Side-chain replacements in a nanobody against a Phascolarctobacterium DUF3783 protein

A helical glutamate, met by both an arginine side chain and the CDR3 backbone of a nanobody, lay at the centre of the site on this DUF3783 domain-containing protein from Phascolarctobacterium. All structures and binding effects were computed, not measured.

Target sequence: MVSCALLYNFTGKKAEMTKMVCMMMNIRFKSVGQEDYHQPLGALLGMEDVPLKEAKADNASMAEEMLLLHGFGADKLQKFLTALQRVGVGRIDLKAMLTENNRTWSGLDLYEELCKERDAFKQMEEEKRKQKQQAEDKK

Starting nanobody: QLQLVESGGGLVQAGGSMRLSCAASRNIALLRVGWHRQAPGKQRELVAKILDDIIDYADSVKGRFTISRDNTKNTVYLQMNSLKVEDTAVYYCAAELIRIGLEYWGQGTQVTVSS

Modelled complex:
């Protein structure tokens, strides 16, 4: 299986360095333009059982980079993320692996769900801090 | 490690109601849990999902289906009202952490809506 990456909303040096790491590691990549934000992830990866949809002209946008990965074993994934850090790509908060469930989602769907997941975990961490502080204050 | 077991499926007449349950073997309070269905010859589709207090429905079931969770029982429910023949499918429960590609699926339960 060939390792693949979809790059959403990558610009400037971050885009160039990420593409360079992909090339060095034999990762097939695609920069996904706004016109394709509504396309299913699997379709953009070339999966025959996930067809492209009709183009949708709207103001779809993303406020930050998103990286979708497919066909990575755990070792290759770790090496890839380490290589990105070494070349100075910086933080990419929104990352996901392709799954059976999300292969039919659009990139915009994935973006929205990743943001919701991040927000939910931030709320959980904040509630833990409050509960810990309240317990300490009672002592 | 997480096991999901669906129950509550069966045969029901059109216009009827049915409640599906998805029992988890451990805490799923902060996982995204969803009901999906696959009719014969069709792709599996999302029916409803819940993450914390955020709920989304497929357009085809809005107003008829209700997803809910009981965190004390590690269980997610799908209440299905005003059932149509088109709702006939195998219904699957799934729990996910998408940022790391973790997903767990149940074995599915058959729902058959007769006219």
């Amino acid at each position: 299986m060939v390792s693949c990456a979809l790059l959403y909303n990558f610009t400037g040096k971050k885009a160039e360095m990420t593409k360079m790491v992909c090339m060095m590691m034999n990762i097939r990549f695609k920069s996904v333009g706004q016109e394709d934000y509504h396309q299913p992830l699997g379709a953009l990866l070339g999966m025959e059982d996930v067809p492209l949809k009709e183009a949708k002209a709207d103001n779809a946008s993303m406020a930050e980079e998103m990286l979708l990965l497919h066909g990575f074993g755990a070792d290759k994934l770790q090496k890839f993320l380490t290589a990105l850090q070494r070349v100075g790509v910086g933080r990419i908060d929104l990352k996901a692996m392709l799954t059976e469930n999300n292969r039919t989602w659009s990139g915009l769907d994935l973006y929205e769900e990743l943001c919701k997941e991040r927000d939910a975990f931030k709320q959980m961490e904040e509630e833990k801090r409050k509960q810990k502080q309240q317990a300490e204050d009672k002592k | 490690q997480l096991q999901l077991v669906e129950s509550g499926g069966g045969l029901v007449q059109a216009g009827g109601s049915m409640r599906l349950s998805c029992a988890a073997s451990r805490n799923i309070a902060l996982l995204r849990v969803g009901w999906h269905r696959q009719a014969p010859g069709k792709q599996r589709e999302l029916v409803a999902k819940i993450l914390d207090d955020i709920i989304d429905y497929a357009d085809s079931v809005k107003g008829r289906f209700t997803i809910s969770r009981d965190n004390t029982k590690n269980t997610v429910y799908l209440q299905m009202n005003s059932l149509k023949v088109e709702d006939t499918a195998v219904y699957y429960c799934a729990a996910e952490l998408i940022r790391i590609g973790l997903e767990y699926w149940g074995q599915g339960t058959q729902v058959t809506v007769s006219s």

Numbering runs sequentially along each chain and follows no antibody scheme. The glutamate, E117, shared a helical surface of the target with E113, K116, A120, F121 and M124, beside a strand bearing M97 and a loop bearing T99 and N101. Each variant was made from the best design so far, the incumbent, and compared with it.

Once D52R was made in CDR2, the binder was predicted to grip the target far more tightly than the starting design. The aspartate had only grazed target Q123. The arginine lay against A120 and Q123, hydrogen-bonded to Q123 and formed a salt bridge with E127. Its length and positive charge probably suited this acidic stretch of helix, outweighing a hydrogen bond lost between binder E103 and the backbone of target E100. This variant became the incumbent.

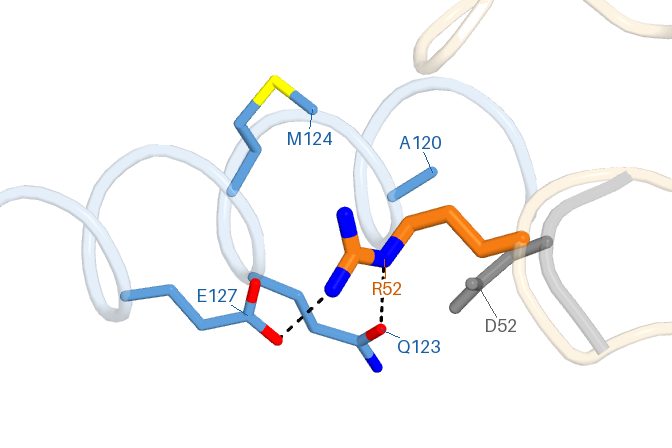
D52R is shown with the old side chain in gray, the new in orange, and target A120, Q123, M124 and E127 in blue. Only one of the repeated predictions is pictured each time, with dashes for its possible hydrogen bonds; only those that persist from model to model count as bonds in the text.

Swapping in E103N in CDR3 left the nanobody a weaker predicted binder. The glutamate had hydrogen-bonded to target T99 and the backbone of N101, whereas asparagine merely rested on T99. The shorter amide apparently could not span this loop, and a new hydrogen bond from binder R32 to the backbone of target E113 did not compensate.

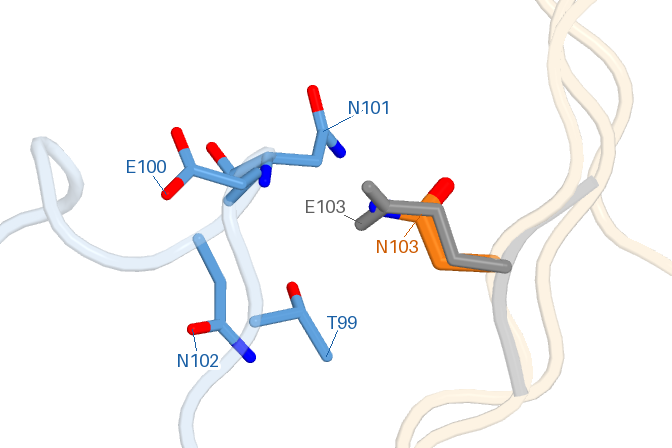
E103N is shown beside target T99, E100, N101 and N102.

The L97R mutant, altered in CDR3, was expected to bind about as well as the incumbent. Packing on target E117 gave way to packing on F121, while binder R99 gained a hydrogen bond to the backbone of target D93 but came near the positive R91 and K95. Gains and penalties may have cancelled, and leucine was retained.

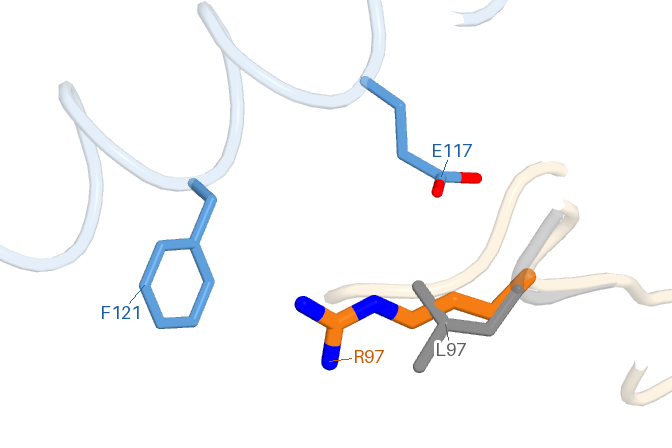
L97R is shown with target E117 and F121.

With K49W in CDR2, the modelled grip was far looser than the incumbent's. Tryptophan lay against target E113 and K116 but could not reproduce the lysine's salt bridge to E113. Binder L51 also lost its packing on target K116, as did binder R52 on A120. The missing charge pair and disturbed neighbours probably outweighed any relief of repulsion from K116.

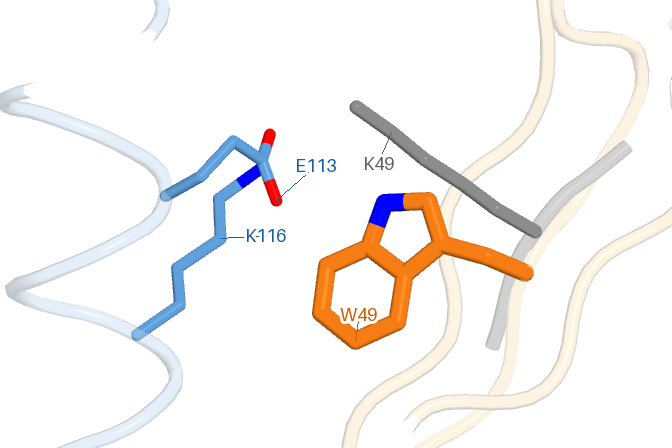
K49W is shown with target E113 and K116.

Introducing I54S in CDR2 made the nanobody a stronger predicted binder. Isoleucine had rested against target K116, which serine scarcely reached, so the contacts did not explain the gain. The replacement was carried forward with D52R.

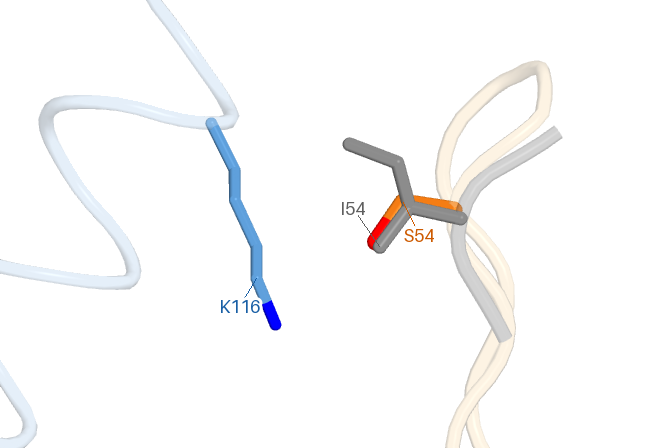
I54S is shown next to target K116.

The D56Q mutant was expected to bind less avidly than the incumbent. This CDR2 aspartate had formed a salt bridge with target K116 while lying close to the like-charged E113. Neutral glutamine removed both interactions and only brushed E113, which suggested that the attraction had been worth more than the repulsion cost.

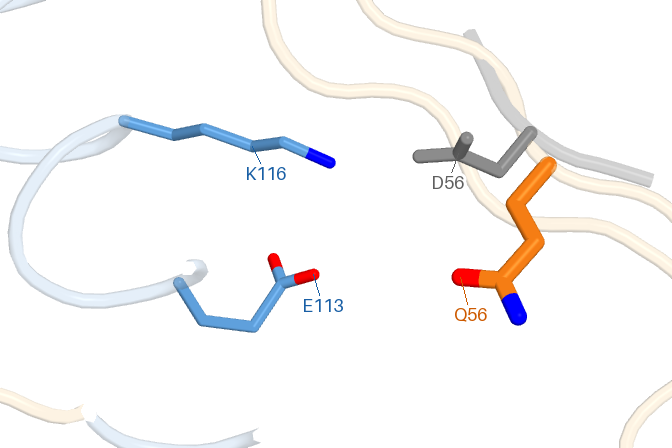
D56Q is shown with target E113 and K116.

Once L51N was made in CDR2, the binder was computed to hold the target far more loosely. Leucine had lain across target K116, E117 and A120, where the hydrocarbon stems of charged residues and an alanine methyl offered a nonpolar surface. Asparagine made only glancing contact with E113, K116 and E117, and its polar amide was probably a poor match for that surface.

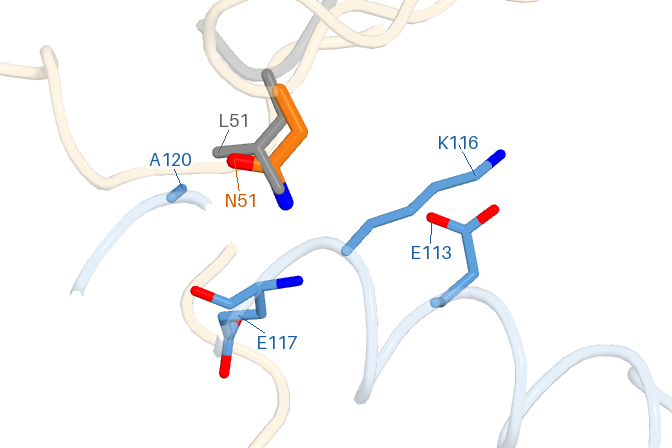
L51N is shown with target E113, K116, E117 and A120.

Swapping in L51A left a far weaker predicted binder. Alanine kept no stable contact with the target, giving up all of the leucine's packing. Nonpolar character alone seemed insufficient without the length to reach the helix.

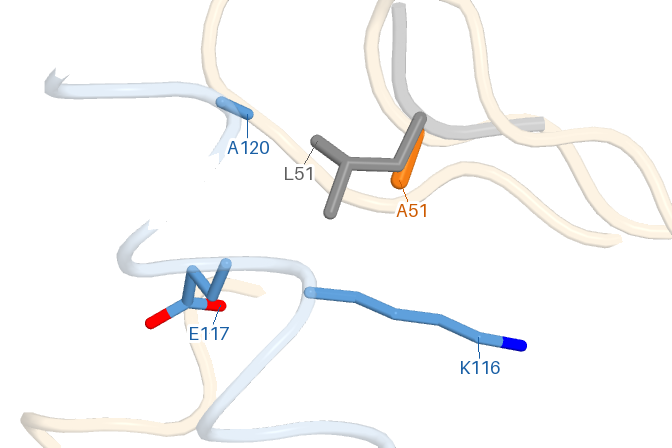
L51A is shown with target K116, E117 and A120.

The I98L mutant, altered in CDR3, was expected to bind more avidly than the incumbent. Both isomers packed against target W105, E113 and L114 and hydrogen-bonded through their backbone to E117. Leucine added a main-chain hydrogen bond with the backbone of target M97, and binder R99 gained a salt bridge to E117. Moving the side-chain branch away from the backbone may have let the loop settle against the target's strand. I98L joined D52R/I54S in the incumbent.

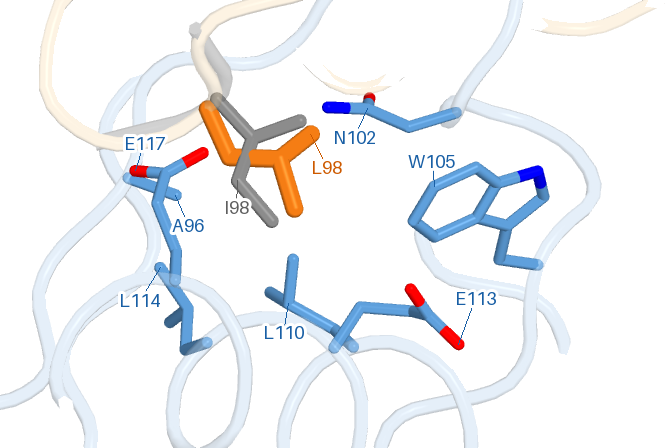
I98L is shown among target A96, N102, W105, L110, E113, L114 and E117.

With G101K in CDR3, the predicted grip was far looser. Lysine pressed on target M97 and T99, which glycine had hardly touched. However, binder L98 lost its backbone bond to M97, binder R99 its salt bridge to E117, and binder E103 its hydrogen bond to T99. The added bulk probably displaced the loop from these partners.

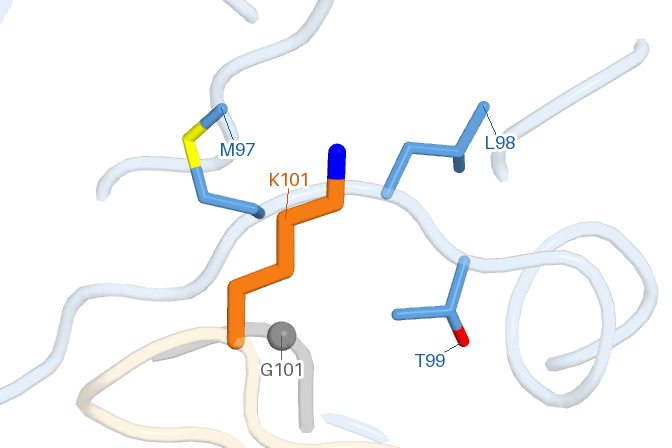
G101K is shown with target M97, L98 and T99.

Introducing L30D in CDR1 left predicted binding about as good as before. Leucine had covered target A120, F121 and M124, whereas aspartate kept only M124, and binder L97 lost its packing on F121. These nonpolar contacts appeared to contribute little on balance, and the incumbent stood.

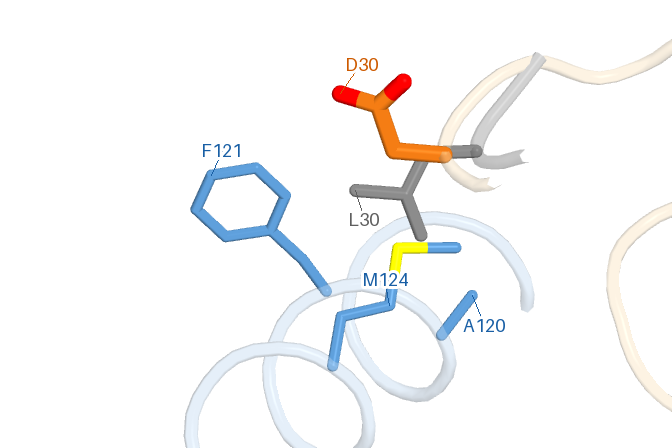
L30D is shown with target A120, F121 and M124.

The L30N mutant was expected to bind much as the incumbent did. Asparagine also retained only the contact with target M124. Since acid and amide fared alike, charge seemed unimportant here, and leucine stayed.

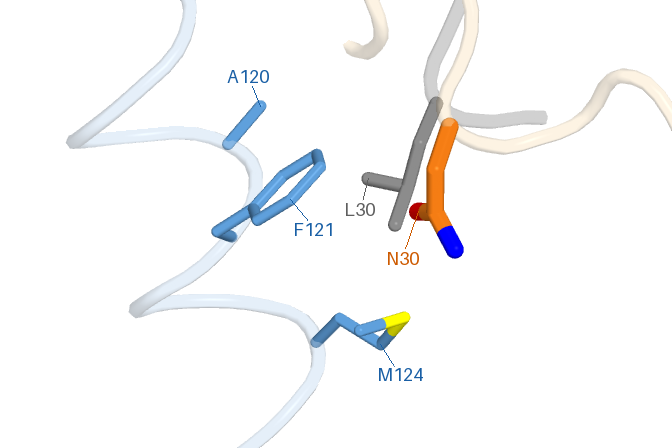
L30N is shown with target A120, F121 and M124.

Once L30W was made, the modelled grip was about as tight as the incumbent's. Tryptophan lay on target F121 and M124 and reached K128 in place of A120. Binder R32 gained packing on target W105 but lost its salt bridge to E117, its packing on E113 and its hydrogen bond to that residue's backbone. Position 30 appeared tolerant of size as well as polarity, and the replacement was not kept.

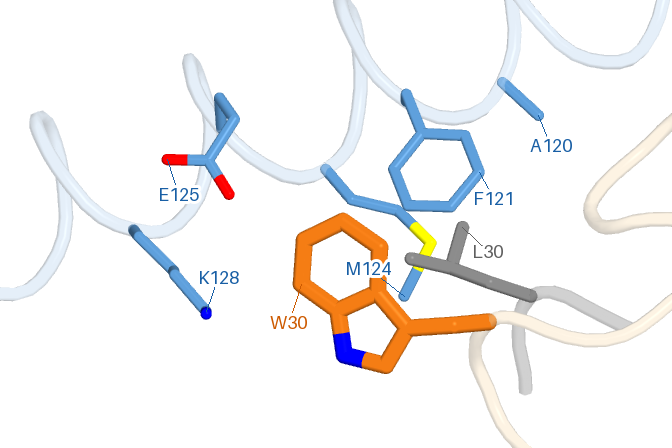
L30W is shown with target A120, F121, M124, E125 and K128.

Swapping in R99L in CDR3 gave a far weaker predicted binder. The backbone hydrogen bond to target E117 survived, but the arginine's salt bridge to E117 and its packing on F121 vanished. The new leucine touched target K95 and binder L98 reached target L110, apparently poor substitutes for a side chain that served both an acid and an aromatic ring.

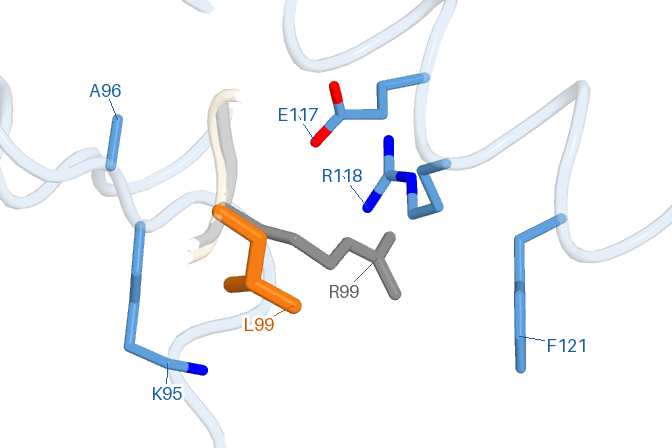
R99L is shown with target K95, A96, E117, R118 and F121.

The S54W mutant was expected to bind about as avidly as the incumbent. In that design, serine by now packed against target K116 and hydrogen-bonded to it. Tryptophan gave up the bond and spread over K116, D119 and A120, perhaps an even exchange. Serine remained.

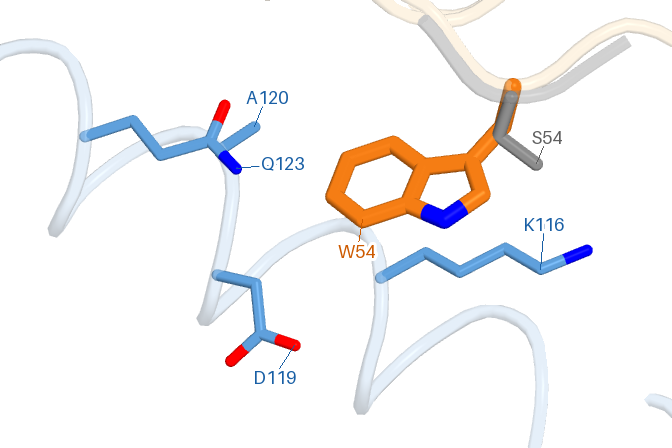
S54W is shown with target K116, D119, A120 and Q123.

With L51W, the binder was predicted to hold the target far more loosely. No reliable binding arrangement emerged, so new contacts could not be assigned. The indole may have been too large for the space that leucine filled against target K116, E117 and A120.

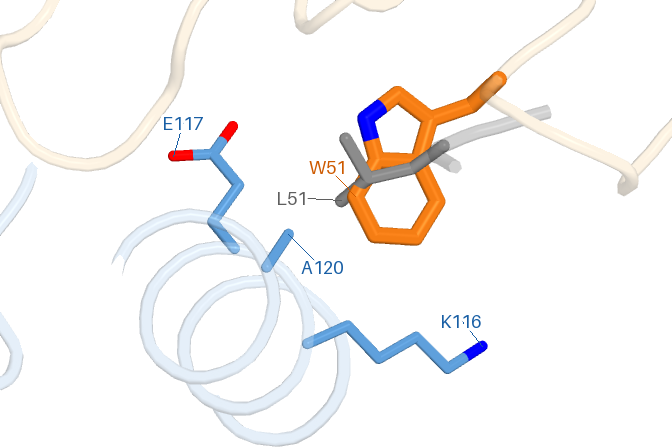
L51W is shown with target K116, E117 and A120.

Introducing L97D left the nanobody a far weaker predicted binder. Leucine had rested on target E117 and F121, but the variant could not be placed on the target with confidence. Because arginine had been tolerated here in an earlier incumbent, a plausible cause was negative charge beside E117, or the lack of a hydrocarbon stem long enough to pack.

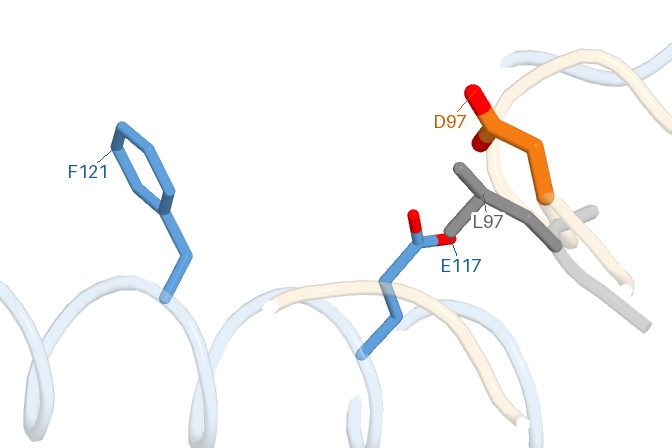
L97D is shown with target E117 and F121.

The best design overall was D52R/I54S/I98L. It was predicted to bind far better than the starting nanobody, and its interface was modelled with confidence.

Final sequence: QLQLVESGGGLVQAGGSMRLSCAASRNIALLRVGWHRQAPGKQRELVAKILRDSIDYADSVKGRFTISRDNTKNTVYLQMNSLKVEDTAVYYCAAELLRIGLEYWGQGTQVTVSS

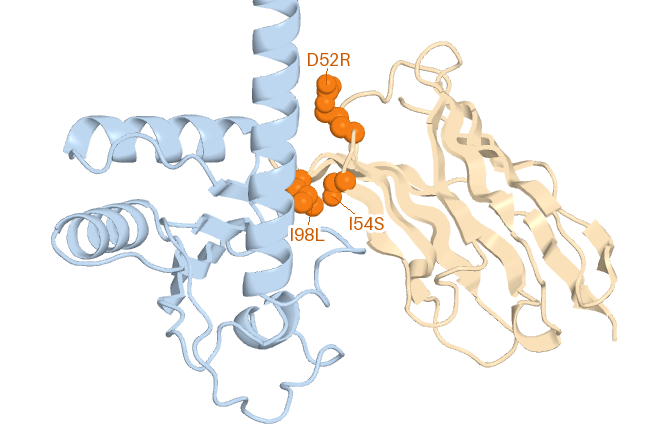
The final complex is shown with the target in pale blue, the binder in pale orange and the D52R/I54S/I98L side chains as orange spheres.

The predictions favored a binder that answered the charges along the target's helical surface: K49 for target E113, R99 for E117, R52 for E127 and D56 for K116. Among these pairs they favored leucine at binder positions 51 and 98, and a side chain able to pack, leucine or arginine, at 97. Along the target's strand and loop, they preferred glycine at binder position 101 and a hydrogen-bonding glutamate at 103. Binder position 30 accepted varied chemistry, while at 54 serine did better than isoleucine and about as well as tryptophan.

The predictions argued against removing the charge at binder positions 49, 56, 99 or 103, against a small, polar or very bulky residue at 51, and against aspartate at 97 or lysine at 101. Where it was tried at 49, 99 and 101, new packing did not repay the loss of the existing salt bridges and neighbouring contacts.